Designing a nanobody against an anti-anti-sigma factor

Our target is an anti-anti-sigma factor from Actinoplanes.

The target sequence: MPGSRLHVRSRHTWIGGFRIAVVQVSGDVDADGVQVLRAALLHALGRDAVVRCDLSGVGFFGAAGANTLAAAGLQAVEAGRRLELCGVHGVTRRVLVIAGLDRVLPIVE

The starting nanobody, numbered sequentially like the target: DVQLVESGGGLVQPGGSLRLSCAASESISDTPISAWYRQGPGEQRELVAVILLGGFTYYADSVKGRFTISRDNAKNMVYLLMSNLRPEDTAVYYCNRNMQPPWGQGTQVTVSS

A model of the two together, with the target as the first chain:
Amino acid sequence: MPGSRLHVRSRHTWIGGFRIAVVQVSGDVDADGVQVLRAALLHALGRDAVVRCDLSGVGFFGAAGANTLAAAGLQAVEAGRRLELCGVHGVTRRVLVIAGLDRVLPIVE
Amino acid sequence: DVQLVESGGGLVQPGGSLRLSCAASESISDTPISAWYRQGPGEQRELVAVILLGGFTYYADSVKGRFTISRDNAKNMVYLLMSNLRPEDTAVYYCNRNMQPPWGQGTQVTVSS
């Protein structure tokens, strides 16, 4: 069965007067769609000091997703910016743990 | 304090190969992320390759199919095998672990005829 098409939406939220870009992800994060996620994260990291990637709407999440988050996190550090994750659940959490990313990317909430 | 030492750079002709090495002062067997970056003359530092726990790998589009990142936990080494080198690969190459910013001196790769 084909998975859900990956959709990415960006918004802002404010915490204590500090603006955070939120990149909300829904559908399947696989090799076919992951470039959309990469582009959205890099765009937000070019504009905002803190970017939060909301994974709450993700169904499938595998190696392509983990690699994309790792690469975006490394690029955030290079740019002096911060990438955080939220909405980390079931399968997404298990893949992040297998990749070790739960130990190096901030997971909030 | 973890120290990383890059080596293996040099002058090569277009189409040549080099293997870069990154020696770590502490064990890398439990290191979630190891990465290679490069910075060419007048350019911003760019991510080249990543290897995660579990063997997951990522490559920048510009090097995909030509470069291979690997790790040897027993030797505390991370490698970047570069094949079919082009003049645009000329840069100082840096390794990094765990998204931590200590940058060494890097190793210079120059691709020129």

Every structure and binding outcome here comes from computation, and nothing has been measured.

We begin with two substitutions in the binder's CDR2, leucine 52 to methionine and glycine 54 to histidine. Leu52 rests against the target's Ala66, Ala70, Ala99 and Leu101, while Gly54 only grazes its Ile98. The pair is predicted to be strongly favorable for binding and becomes the running best. Met52 trades Ala66 for Asn67, and His54 settles against Ile98. A flexible chain and an added ring may fit this largely nonpolar surface more closely, but we cannot divide the credit.

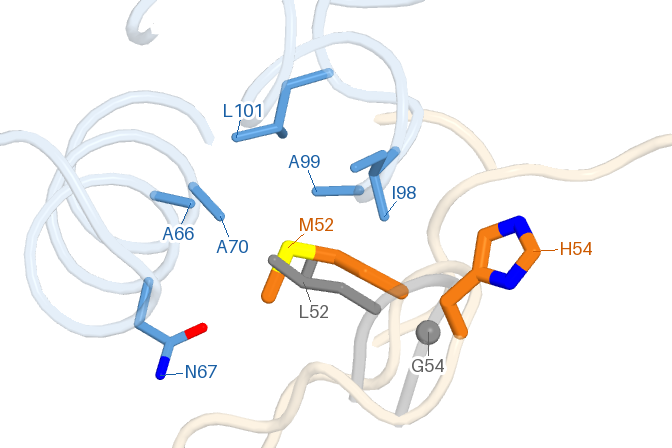
Leucine 52 to methionine and glycine 54 to histidine near the target's Asn67, Ala70, Ile98, Ala99 and Leu101, with old side chains gray, new ones orange and target residues blue. Each close-up shows one of several predicted models, with close polar atoms joined by dashes; a bond that most other predictions lack is treated as absent in the text.

Round two changes proline 101 to valine in CDR3, where the proline just brushes the target's Val77. The variant is predicted to associate with the target more readily, so we carry it forward. Valine makes equally little contact, but the binder's Met99 now reaches Val77. Removing the rigid proline may let the loop settle.

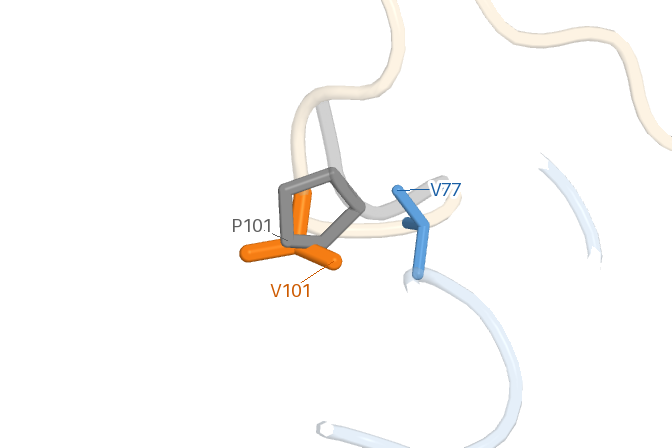
Proline 101 to valine beside the target's Val77.

Next come methionine 52 to phenylalanine and histidine 54 to serine. Met52 lies against the target's Asn67, Ala70, Ala99 and Leu101, and His54 touches Ile98 and now hydrogen-bonds to its backbone. With these substitutions, the modelled complex forms far less readily. No reliable arrangement emerges, so crowding at 52 and lost contact at 54 are only guesses.

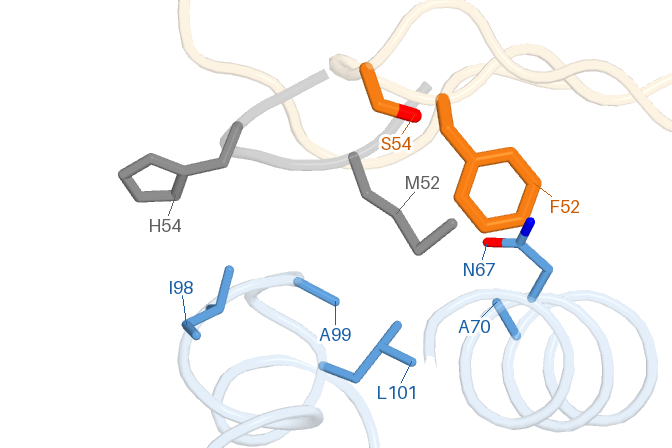
Methionine 52 to phenylalanine and histidine 54 to serine, with the target's Ala70, Ile98, Ala99 and Leu101.

Round four takes methionine 99 to tryptophan. This CDR3 residue nestles among the target's Ala70, Gly73, Leu74, Val77, Val104 and Leu105. The predicted effect on binding, judged against the running best, is a large reduction. Tryptophan adds a hydrogen bond to the Gly73 backbone but loses Ala70, while the binder's Ala35 leaves Leu74 and its Tyr37 leaves Glu78. The bulky ring probably props the surfaces apart.

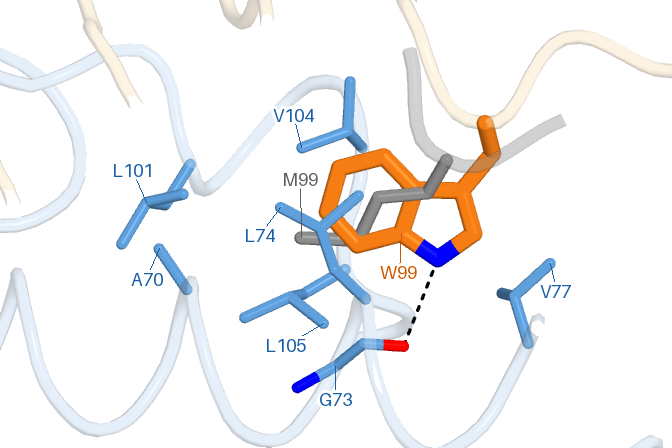
Methionine 99 to tryptophan among the target's Ala70, Gly73, Leu74, Val77, Val104 and Leu105.

Now we try alanine 35 to valine, at a CDR1 position touching the target's Leu74. Our model estimates that this greatly diminishes binding. Valine still meets Leu74, but the binder's Ile33 and Tyr37 lose it, and Tyr37's hydrogen bond to its backbone goes too. Despite gains elsewhere, the extra bulk seems to dislodge useful neighbors.

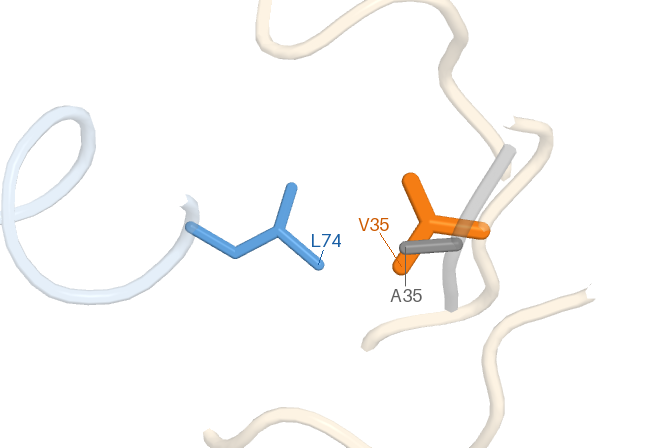
Alanine 35 to valine beside the target's Leu74.

Round six pairs methionine 52 to phenylalanine with phenylalanine 56 to tyrosine. Met52 has the contacts we saw earlier, and Phe56, also in CDR2, covers the target's Ala63, Ala66, Val95, Ile98 and Ala99. Predicted recognition of the target is much poorer than in the running best, and the model finds no convincing complex. Phe52 is common to this round and round three, which makes it a suspect, though it is never tested alone.

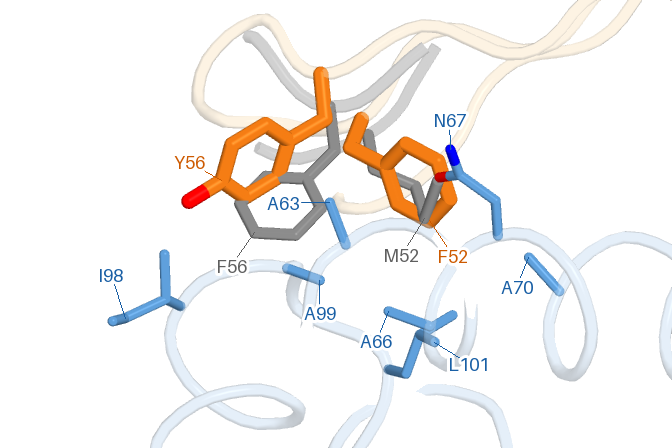
Methionine 52 to phenylalanine and phenylalanine 56 to tyrosine, near the target's Ala63, Ala66, Ala70 and Ala99.

We next combine tyrosine 58 to phenylalanine with methionine 99 to tryptophan. Tyr58, in CDR2, hydrogen-bonds to the target's Arg38 and touches Asn67 and Ala71, while Met99 occupies its nonpolar patch. The combination is predicted to be highly unfavorable for binding, with no dependable placement of the binder. Trp99 already does badly alone, so we cannot tell what removing the tyrosine hydroxyl costs.

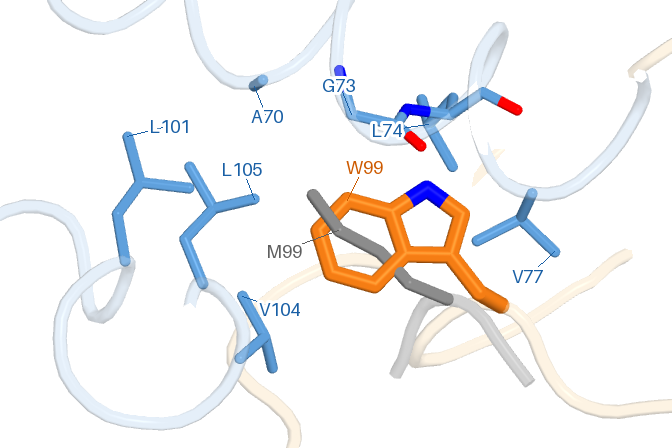
Methionine 99 to tryptophan, with the target's Gly73, Leu74, Val77 and Val104.

Round eight brings phenylalanine 56 to tryptophan and asparagine 96 to leucine. Phe56 spans the target's patch around Ala66 and Ile98, and Asn96, in CDR3, skims Leu74 and Val77. We expect this variant to associate far less readily than the running best. Both new residues keep the old contacts, but the binder's Met52 and Leu53 lose the target's Ala99, including a backbone hydrogen bond from Leu53. The larger ring may shift CDR2, although Leu96 could also be responsible.

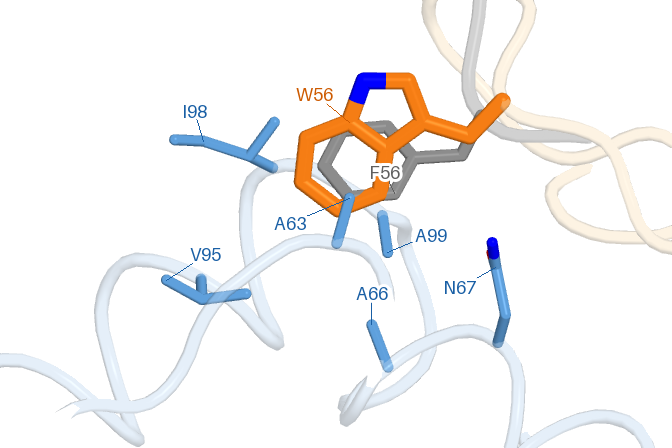
Phenylalanine 56 to tryptophan near the target's Ala63, Ala66, Val95, Ile98 and Ala99.

Next is histidine 54 to phenylalanine, replacing the ring that touches the target's Ile98 and bonds to its backbone. Upon this substitution, the predicted complex forms less readily. Phenylalanine keeps the contact but cannot make the hydrogen bond. A smaller, polar ring may suit this spot better, whether or not that particular bond matters.

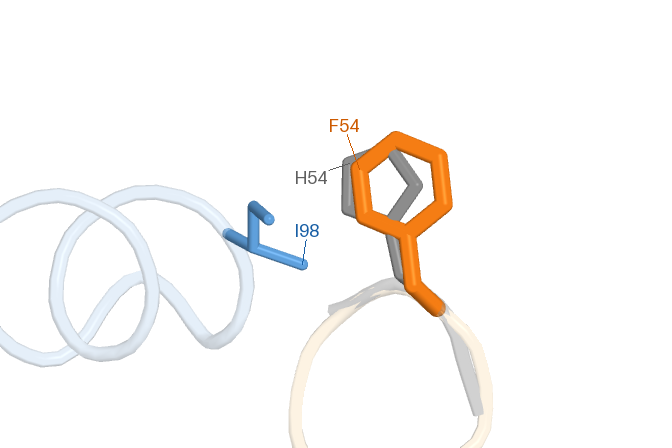
Histidine 54 to phenylalanine beside the target's Ile98.

Round ten changes leucine 53 to valine. This CDR2 leucine lies against the target's Ala99 and Gly100, with a backbone-to-backbone hydrogen bond to Ala99. The computed effect on binding is a steep reduction. Valine only skims Ile98 and Ala99, the bond disappears, and the binder's Met52 also loses Ala99. Valine may be too short, or its branch too close to the backbone.

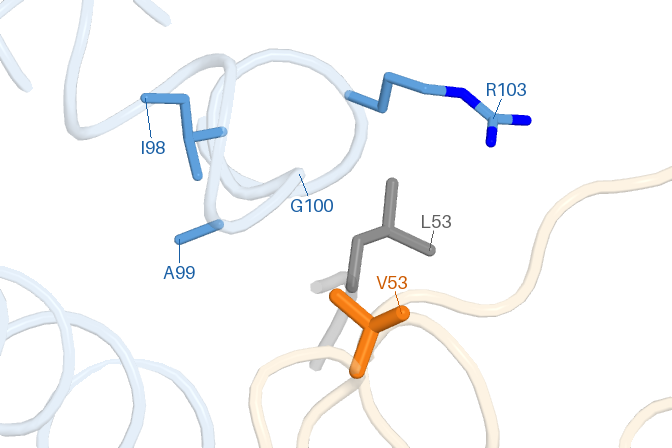
Leucine 53 to valine near the target's Ile98, Ala99 and Gly100.

Then we try leucine 53 to isoleucine, an isomer of the residue that holds the target's Ala99 and Gly100. Our model estimates that this sharply weakens binding. Isoleucine also loses the backbone bond and makes only glancing contact with Ile98 and Ala99. Since size is unchanged, the likelier problem is branching at the beta carbon, which it shares with valine.

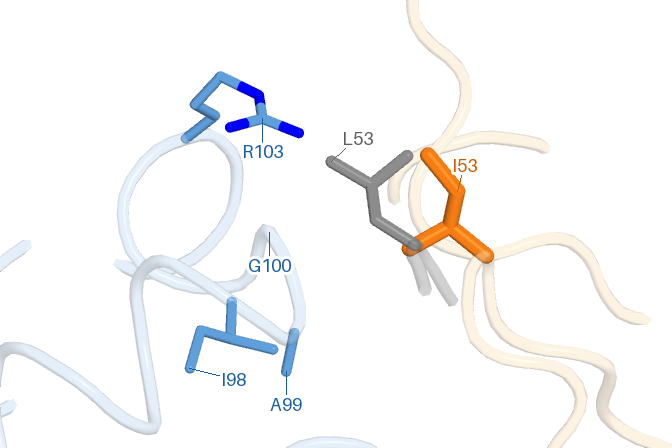
Leucine 53 to isoleucine near the target's Ile98, Ala99 and Gly100.

Round twelve is threonine 57 to glutamine, at a CDR2 position whose backbone hydrogen-bonds to the target's Asn67. Predicted recognition is about equal to that of the running best, which we retain. The bond persists, presumably because it does not depend on the side chain.

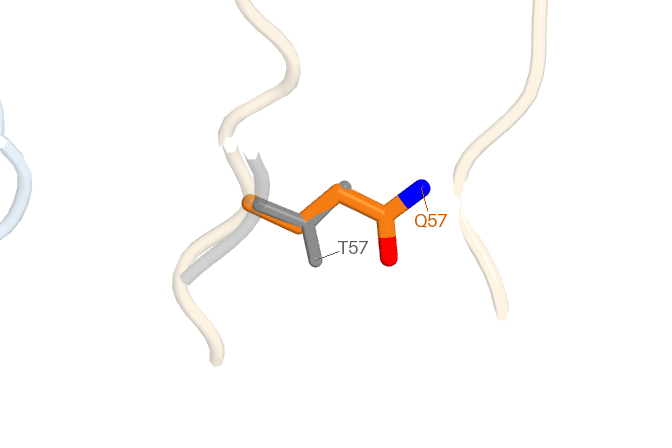
Threonine 57 to glutamine, with no target residue near enough to draw.

We turn to alanine 35 to arginine, again replacing the methyl group that touches the target's Leu74. This is predicted to be very unfavorable for binding, and no credible complex appears. A long, charged side chain probably cannot fit where even valine seems too big.

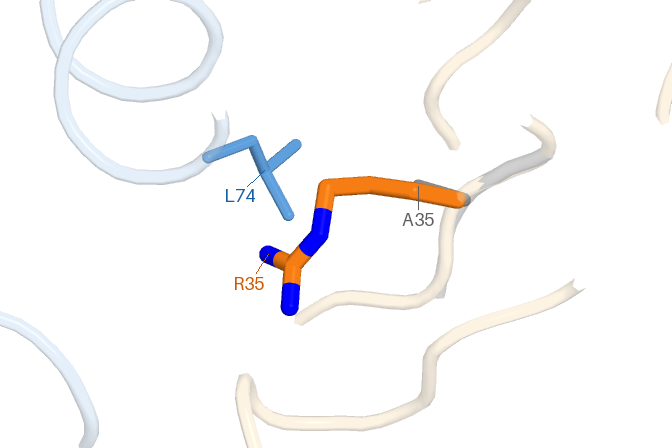
Alanine 35 to arginine, laid onto the earlier design's pose beside the target's Leu74.

Round fourteen joins isoleucine 33 to proline with histidine 54 to serine. Ile33, in CDR1, contacts the target's Leu74 and Val104, and His54 engages Ile98. The variant is predicted to associate much less readily than the running best, and its position on the target is unresolved. Proline might distort CDR1, but Ser54 also appeared in round three, so neither can be singled out.

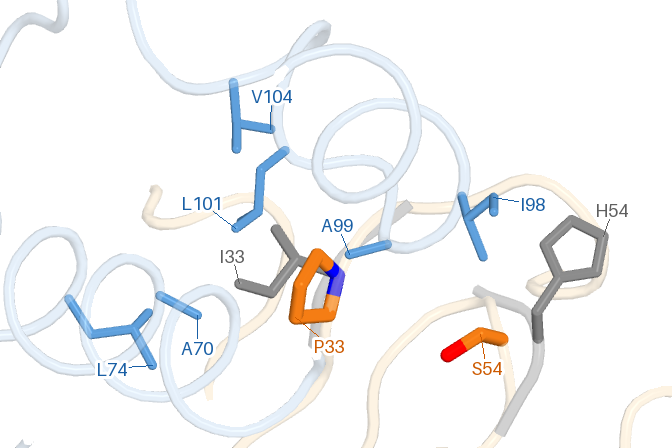
Isoleucine 33 to proline and histidine 54 to serine, with the target's Leu74, Ile98 and Val104.

Now comes threonine 57 to histidine, at the position bonded through its backbone to the target's Asn67. Upon this substitution, the modelled complex forms more readily, and we have a new running best. The Asn67 bond remains, and the contacts do not explain the gain. The binder's His54 even loses its hydrogen bond to the target's Ile98, so that bond appears dispensable.

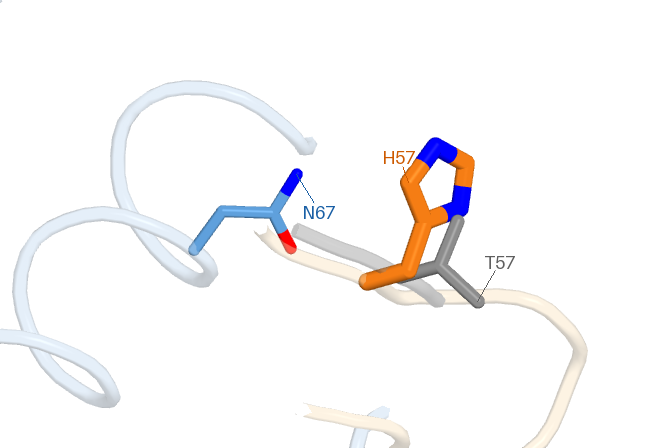
Threonine 57 to histidine near the target's Asn67.

Round sixteen takes methionine 99 to phenylalanine, in the target's patch running from Ala70 and Leu74 to Leu105. The predicted effect on binding is a reduction. Like tryptophan, phenylalanine loses Ala70 while keeping the other partners. A slender, flexible chain seems to reach where rings cannot.

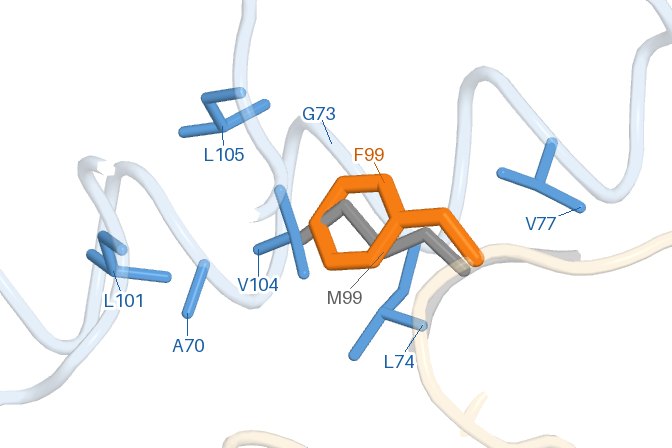
Methionine 99 to phenylalanine among the target's Ala70, Gly73, Leu74, Val77, Val104 and Leu105.

Next we pair leucine 53 to valine with tyrosine 58 to leucine. Leu53 holds the target's Ala99 and Gly100, while Tyr58 bonds to Arg38 and touches Ala71. Our model estimates that the pair diminishes binding. Val53 touches only Ala99, Leu58 meets Asn67 instead of the old partners, and both hydrogen bonds vanish. Either loss could matter, and Val53 has already fared poorly alone.

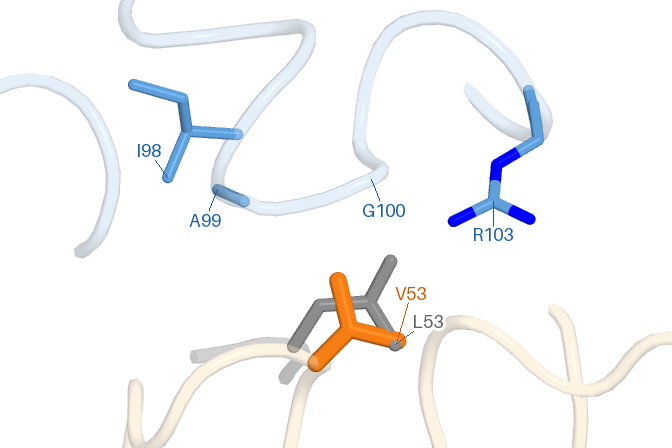
Leucine 53 to valine, with the target's Ile98, Ala99 and Gly100.

Round eighteen changes phenylalanine 56 to leucine, replacing the ring over the target's Ala63, Ala66, Val95, Ile98 and Ala99. Predicted recognition is poorer than in the running best. Leucine keeps only Ala99, so it is probably too small to cover this broad patch.

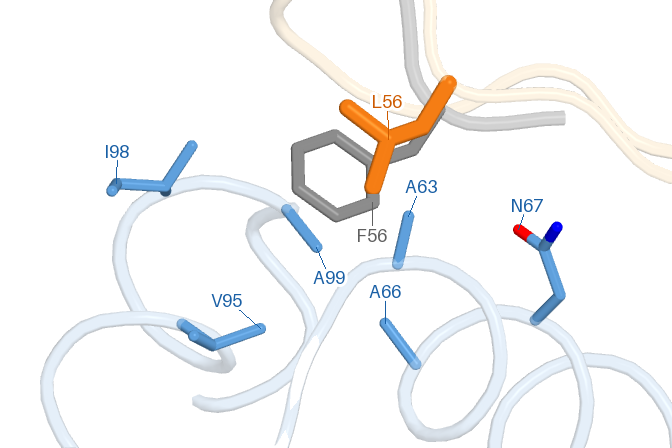
Phenylalanine 56 to leucine near the target's Ala63, Ala66, Val95, Ile98 and Ala99.

The best design overall is the one from round fifteen, with Met52, His54, His57 and Val101. It is predicted to bind far better than the start, and its interface is modelled with confidence.

Its sequence is: DVQLVESGGGLVQPGGSLRLSCAASESISDTPISAWYRQGPGEQRELVAVIMLHGFHYYADSVKGRFTISRDNAKNMVYLLMSNLRPEDTAVYYCNRNMQVPWGQGTQVTVSS

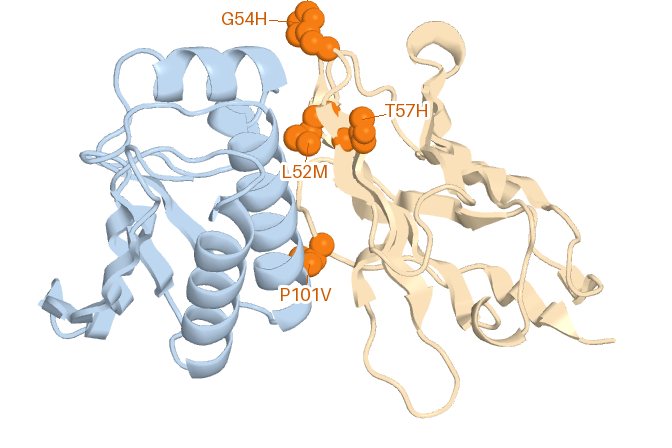
The final complex, with the target pale blue, the binder pale orange and side chains that differ from the start as orange spheres.

So what does this target want? The predictions favor closely fitted nonpolar side chains on its helices. Around the target's Leu74, that means the binder's Ile33, Tyr37, Leu47 and Val50, a small alanine at 35 and a flexible methionine at 99. Around the target's Ile98 and Ala99, it means Met52 and His54, which are only tested as a gain together, along with leucine at 53 and phenylalanine at 56. Histidine at binder position 57 and valine at 101 also help, perhaps indirectly.

The favored design also keeps its polar links, with the binder's Asp30, Arg45 and Tyr58 meeting the target's Arg103, Glu78 and Arg38, respectively, though none is tested alone. The predictions argue against extra bulk at binder position 35, beta branching at 53, aromatic rings at 99, phenylalanine at 54 and leucine at 56. Phenylalanine at 52, serine at 54 and larger rings at 56 remain suspects, seen only alongside other substitutions.